Designing a minibinder against a PIN domain protein

The target is a PIN domain-containing protein from Coriobacteriia, possibly one domain of a longer chain.

Target sequence: MNRKLLLDTNILLDAAMEERPEWASASLLMDEFLYEGVTGYVSALSLKDIYYILTKYADEVAARQYILALMDLFEVIPVDGALCRIAALSNEPDFEDGVVRACAEGVPVSFIISRDASAFANSPIRRLSAREYLDLFCDVEEVELPE

Starting binder, a helical protein of 74 residues: MSEKEKKRKKFREERVKRYQKKLEELLKDGNVSKKELKKFLKYFLLEMSILFIQNGDEDAKEEIKYIKELLKAI

The site includes the target's helical surfaces around Trp23 to Leu34 and Tyr57 to Leu73, a loop bearing Glu18, and the C-terminal tail. All structures and outcomes here come from a computational model and have not been verified by experiment. Each trial mutates the binder and is compared with the running best, initially the starting design.

What does Arg15→Phe/Leu45→Trp/Ile50→Leu/Lys68→Glu do in trial 1?

Prediction: Affinity is much lower. In the binder's first helix, Phe15 gives up arginine's salt bridge to target Asp31 and hydrogen bond to the Ser27 backbone. In the second, Trp45 rests on target Gln65 and Ala69, but Leu50 loses Ala15. In the third, Glu68 drops a hydrogen bond to target Gln65. The lost polar contacts may outweigh the added packing.

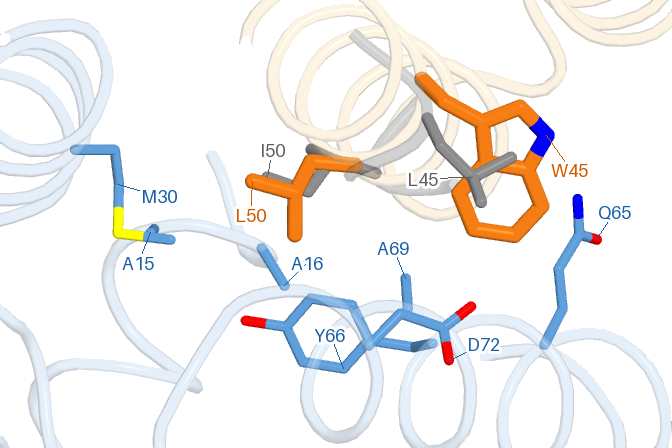
Ile50→Leu and Leu45→Trp are shown with target Ala15, Gln65 and Ala69, with old side chains gray, new ones orange and target residues blue. Throughout, dashed lines are the polar contacts of just the one model drawn; the text follows the consensus of the predictions, so the two can differ.

How does Lys35→Tyr/Ile50→Val/Ile53→Tyr fare in trial 2?

Prediction: The design ranks lower. The shorter Val50 no longer reaches target Ala15. Tyr53, further along the second helix, hydrogen-bonds to the target's Ala16 backbone but leaves Tyr66, while position 35 makes no lasting contact either way. The isoleucines probably fit this hydrophobic surface better.

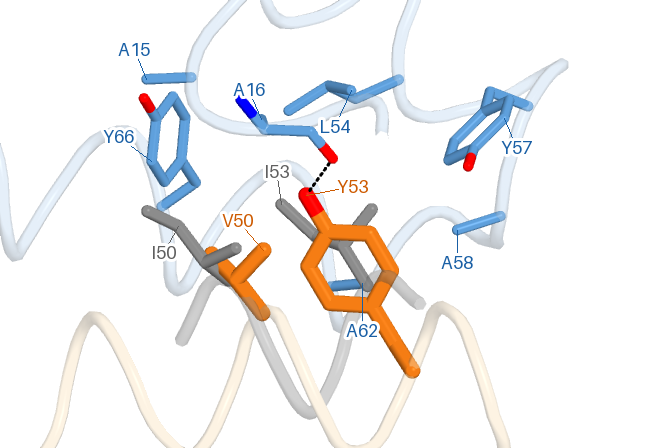
Ile53→Tyr and Ile50→Val appear with target Ala15, Ala16 and Tyr66.

Trial 3 makes Phe11→Trp/Leu45→Ala/Phe52→Leu. What follows?

Prediction: Affinity is essentially unchanged, and the starting design stays. Trp11, in the first helix, keeps target Trp23 and Pro146 but exchanges Ala24, Ser27 and Leu28 for Leu145. Leu52 trades target Val61 for Gln65. Leu45 only grazed the target, so shrinking it plausibly costs little.

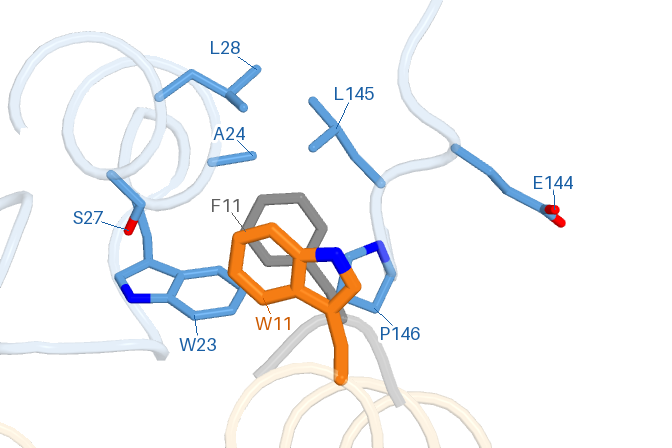
Phe11→Trp is drawn with target Trp23, Leu145 and Pro146.

What comes of Tyr43→Phe in trial 4?

Prediction: The modelled interaction gets stronger, giving a new running best. This second-helix ring still lies against target Met30, Asp31 and Leu34, though it loses Leu73 and its hydrogen bonds to Asp31. Lost contacts do not explain a gain, but those bonds may not have repaid the cost of taking the hydroxyl out of water.

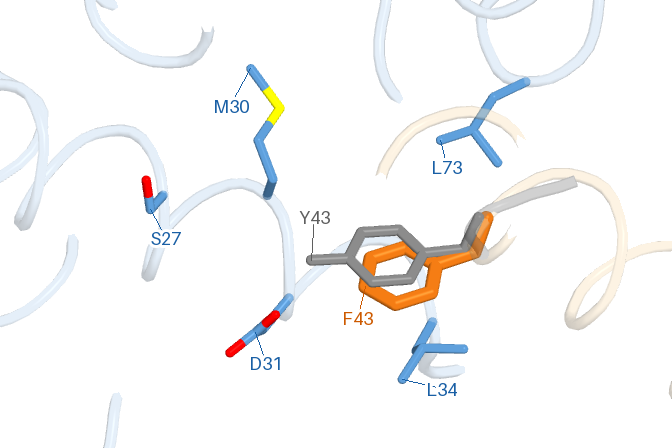
Tyr43→Phe is shown with target Met30, Asp31, Leu34 and Leu73.

Where does Lys7→Phe/Lys39→Arg/Phe52→Leu lead in trial 5?

Prediction: Affinity is higher, and all three mutations are kept. Lys7 hardly met the target, whereas Phe7 packs against Val143, Leu145 and Pro146, nonpolar residues of its tail. Arg39 lies along target Leu34, Tyr35 and Glu36, without lysine's backbone hydrogen bond. Leu52 behaves as in trial 3. The tail packing is an appealing explanation, but it is not tested alone.

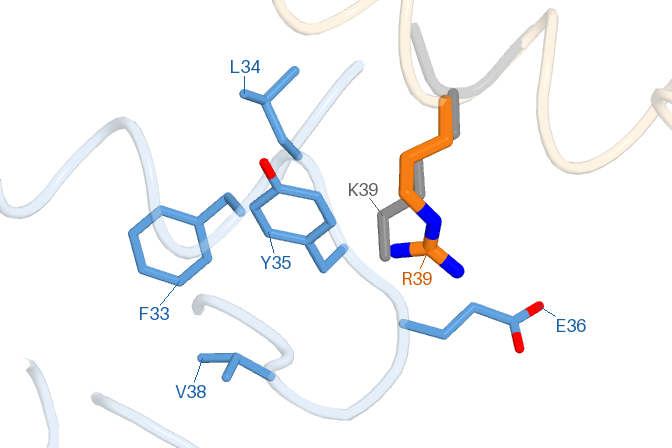
Lys39→Arg appears with target Leu34, Tyr35 and Glu36.

What is the effect of Arg8→Asn/Leu45→Tyr/Leu46→Ile in trial 6?

Prediction: The loss is large. Asn8 keeps a hydrogen bond to the target's Glu18 backbone but stops packing against that residue. Ile46, which branches closer to the backbone than leucine, loses target Leu73 and Phe74, and Tyr45 adds only packing on Ala69. A poorer fit at position 46 may contribute.

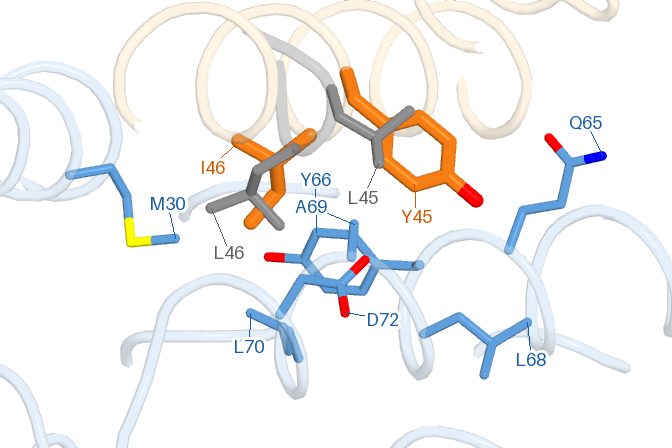
Leu46→Ile and Leu45→Tyr are drawn with target Tyr66, Ala69 and Leu70.

And Phe43→Met/Phe52's successor Leu52→Met/Ile64→Leu in trial 7?

Prediction: The mutations are tolerated without a gain, so none is kept. Met43 retains target Met30 and Leu34 and swaps Asp31 for Leu73. Met52 adds target Val61, and Leu64 still meets Gln65. These positions seem to accept similar hydrophobic side chains.

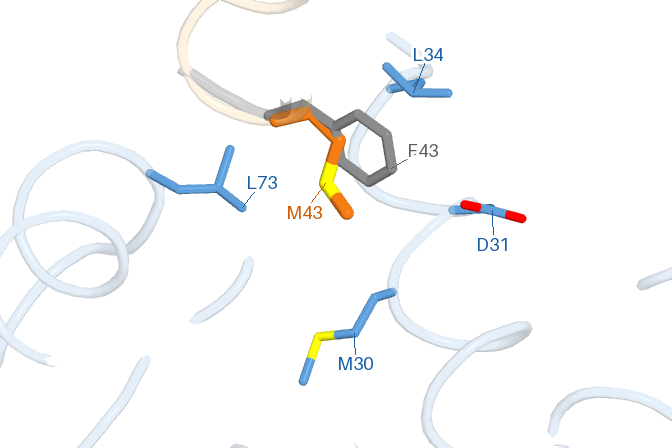
Phe43→Met is shown with target Met30, Asp31, Leu34 and Leu73.

How does trial 8, Glu5→Lys/Phe11→Trp/Gly30→Pro, compare?

Prediction: It ranks higher and becomes the running best. Trp11 keeps target Trp23, Ser27 and Val143 and reaches Leu28 in place of Ala24. Lys5 just brushes target Glu18, though positive charge may suit this acidic area. Pro30 has no stable target contact but could stiffen its loop. Trp11 also appeared in the neutral trial 3, so any benefit from it may depend on its surroundings.

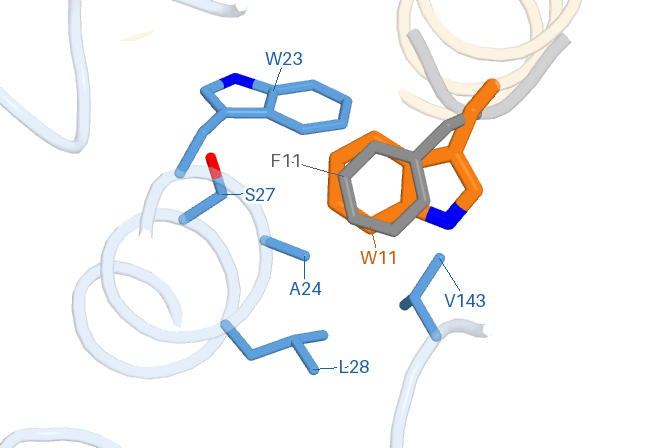
Phe11→Trp appears with target Trp23, Ser27, Leu28 and Val143.

What happens with Arg8→Met/Leu45→Val/Leu52→Gln in trial 9?

Prediction: The modelled interaction gets weaker. Met8 packs against target Glu18, Trp23 and Leu145, but loses arginine's charge and its hydrogen bond to the Glu18 backbone. Gln52 loses target Gln65, and Val45 remains peripheral. As in trial 6, removing a positive charge beside Glu18 could be costly.

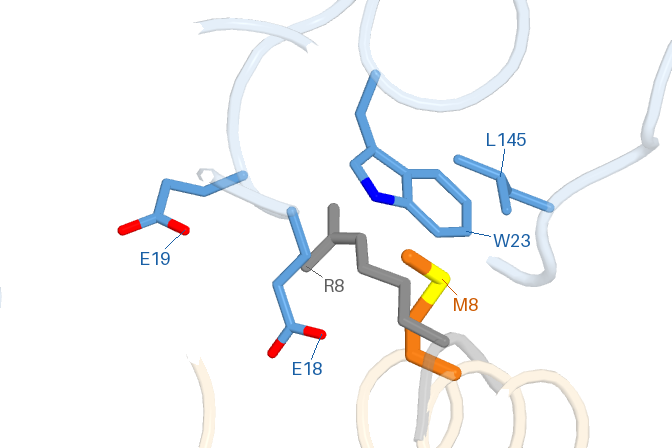
Arg8→Met is drawn with target Glu18, Trp23 and Leu145.

What does Glu3→Gln/Lys35→Asp/Lys42→Arg bring in trial 10?

Prediction: The ranking holds level, and the running best stays. Gln3 still touches target Pro146, and Arg42 keeps lysine's contacts with target Asp72 and Leu73. Asp35 loses a salt bridge to target Glu36, which therefore looks dispensable.

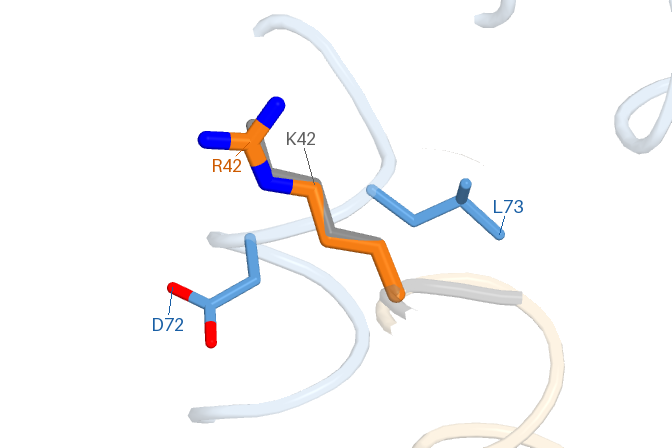
Lys42→Arg is shown with target Asp72 and Leu73.

Trial 11 introduces Arg12→Met/Tyr19→Phe/Glu47→Phe/Leu51→Tyr. What results?

Prediction: There is a gain, and the set is carried forward. Met12 packs against target Trp23 as arginine did, while Phe19 gives up a hydrogen bond to target Asp31. Neither Phe47 nor Tyr51 steadily touches the target, but replacing Glu47 removes a negative charge close to Asp31. That relief may help, as may a new salt bridge between binder Arg8 and target Glu18.

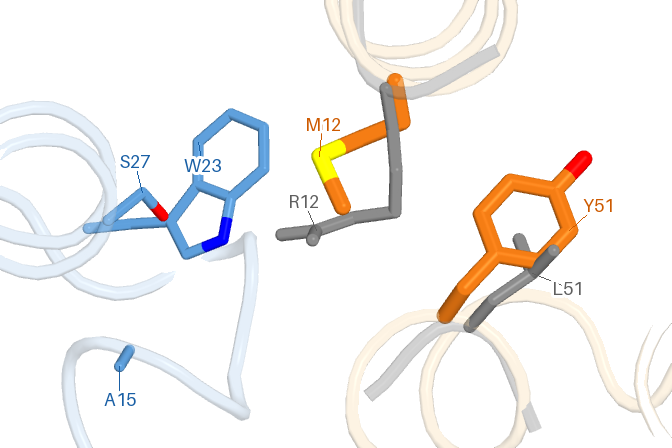
Arg12→Met and Leu51→Tyr appear with target Ala15, Trp23 and Ser27.

How does Arg15→Trp/Phe43→Tyr/Ile50→Leu/Ile64→Ala perform in trial 12?

Prediction: Affinity is far lower. Trp15 leans on target Asp31 but cannot form arginine's salt bridge. Tyr43 restores the hydroxyl disfavored in trial 4. Leu50 adds target Ala16, and Ala64 loses Gln65. Trial 1 also replaced both Arg15 and Ile50, so their effects cannot be separated.

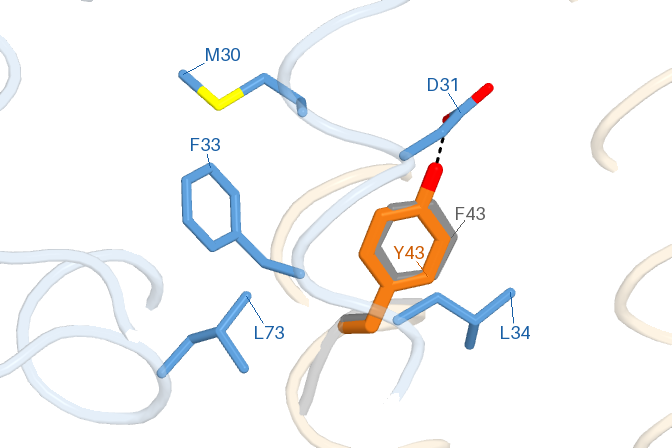
Phe43→Tyr is drawn with target Asp31, Leu34 and Leu73.

What about Arg8→Ile/Phe43→Lys/Ile64→His in trial 13?

Prediction: The combination is severely damaging. Ile8 keeps its packing but forfeits the salt bridge to target Glu18. Lys43 hydrogen-bonds to the target backbone at Phe33 and Leu34, yet places a charge among hydrophobic side chains, which is probably unfavorable. His64 still meets target Gln65.

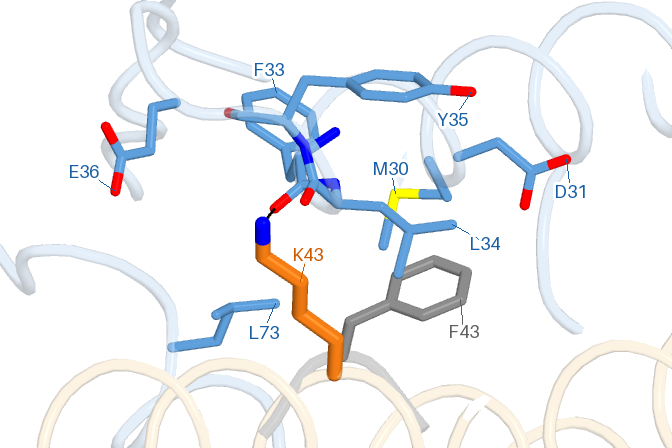
Phe43→Lys is shown with target Phe33, Leu34 and Leu73.

Where does trial 14, Trp11→Val/Ile53→Phe/Gln54→Thr, rank?

Prediction: It ranks lower. The small Val11 leaves the target surface around Trp23 and Leu28 and touches only the tail. Thr54 loses glutamine's hydrogen bonds to the target backbone at Ala15 and Ala16. Phe53 spreads further, reaching target Ala16, Leu54 and Ala58, apparently without making up the difference.

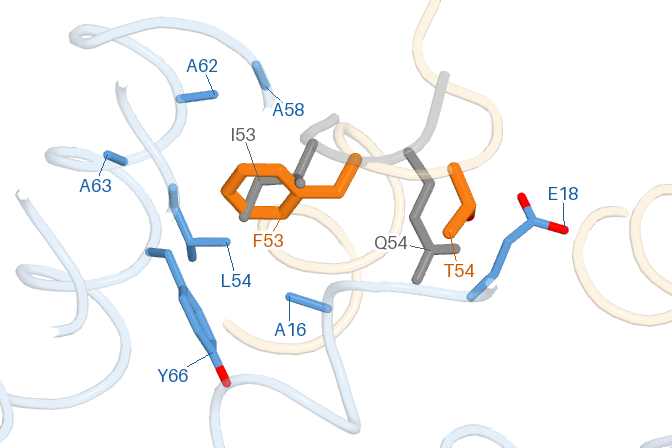
Ile53→Phe and Gln54→Thr appear with target Ala16, Glu18, Leu54 and Ala58.

What follows from Trp11→Leu/Phe43→Tyr/Leu52→Val/Ile53→Tyr in trial 15?

Prediction: The modelled interaction gets much weaker. Leu11 holds none of tryptophan's contacts, and Val52 scarcely reaches target Ala62. Tyr53 hydrogen-bonds to the target's Leu54 backbone but abandons Tyr57 and Tyr66. Tyr43 again bonds to target Asp31. Lost hydrophobic packing and the returning hydroxyl may both count.

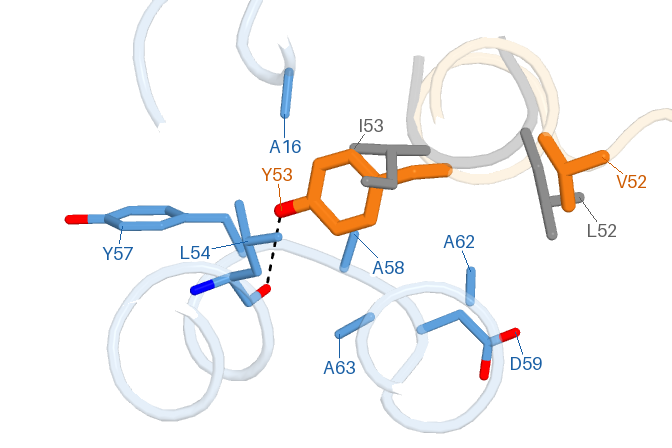
Ile53→Tyr and Leu52→Val are drawn with target Leu54, Tyr57 and Ala62.

What does Glu58→Gln do in trial 16?

Prediction: Affinity stays about the same, and the mutation is not kept. This third-helix position has no lasting target contact with either side chain, so its charge seems to matter little.

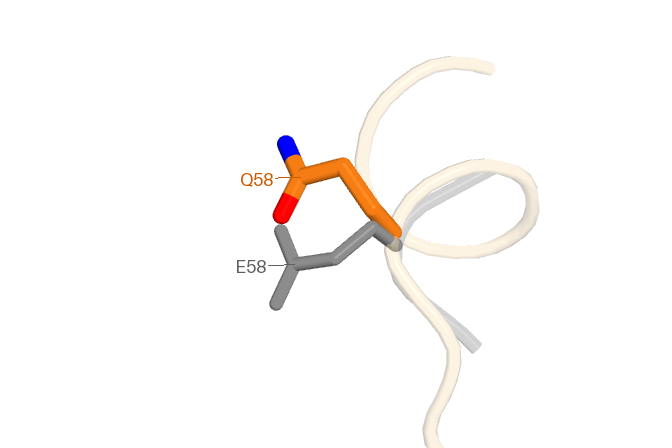
Glu58→Gln is shown with no target residue near enough to draw.

How does Lys35→Arg/Arg39→Met/Leu45→Tyr/Gln54→Lys fare in trial 17?

Prediction: A large loss results. Met39 gives up arginine's hydrogen bonds to the target backbone at Phe33, Leu34, Tyr35 and Val38, and Lys54 loses those to Ala15 and Ala16. Arg35 gains a salt bridge to target Glu36 and Tyr45 a hydrogen bond to Gln65, but these appear poor substitutes for the backbone anchors.

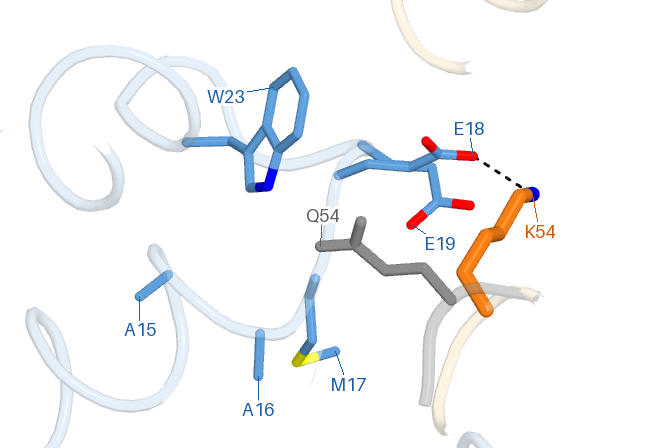
Gln54→Lys appears with target Ala15, Ala16, Glu18 and Trp23.

What comes of Lys68→Gln in trial 18?

Prediction: The change is tolerated, leaving the running best in place. Gln68 hydrogen-bonds to target Gln65 just as lysine did, suggesting that this contact needs no positive charge.

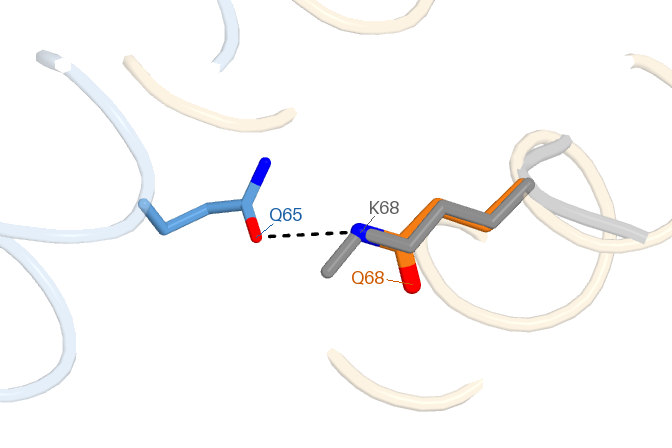
Lys68→Gln is drawn with target Gln65.

The overall best is the design from trial 11, which also carries the mutations of trials 4, 5 and 8. It ranks far higher than the start, and its interface is modelled with confidence.

Final binder sequence: MSEKKKFRKKWMEERVKRFQKKLEELLKDPNVSKKELKRFLKFFLLFMSIYLIQNGDEDAKEEIKYIKELLKAI

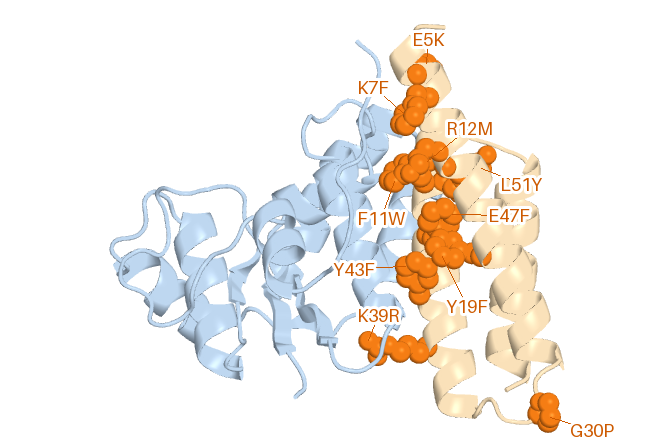
The final complex shows the target in pale blue, the binder in pale orange and the side chains that differ from the start as orange spheres.

What does this target want from a binder?

The predictions favor hydrophobic packing bordered by polar anchors, though most evidence comes from grouped mutations. In the first helix, they favor aromatic residues at 7 and 11, against the target's tail and Trp23, with Arg8 and Arg15 paired to target Glu18 and Asp31. In the second, they favor a nonpolar residue at 43, phenylalanine or methionine, against target Leu34, and Leu46, Ile50 and Ile53 around target Tyr66. Arg39 and Gln54 supply hydrogen bonds to the target backbone.

The predictions argue most directly against tyrosine at 43. More tentatively, they disfavor lysine there, an acid at 47, smaller aliphatic residues at 11, aromatics at 45 or 53, and removal of the polar anchors. Glutamine at 58 or 68 is expected to make little difference.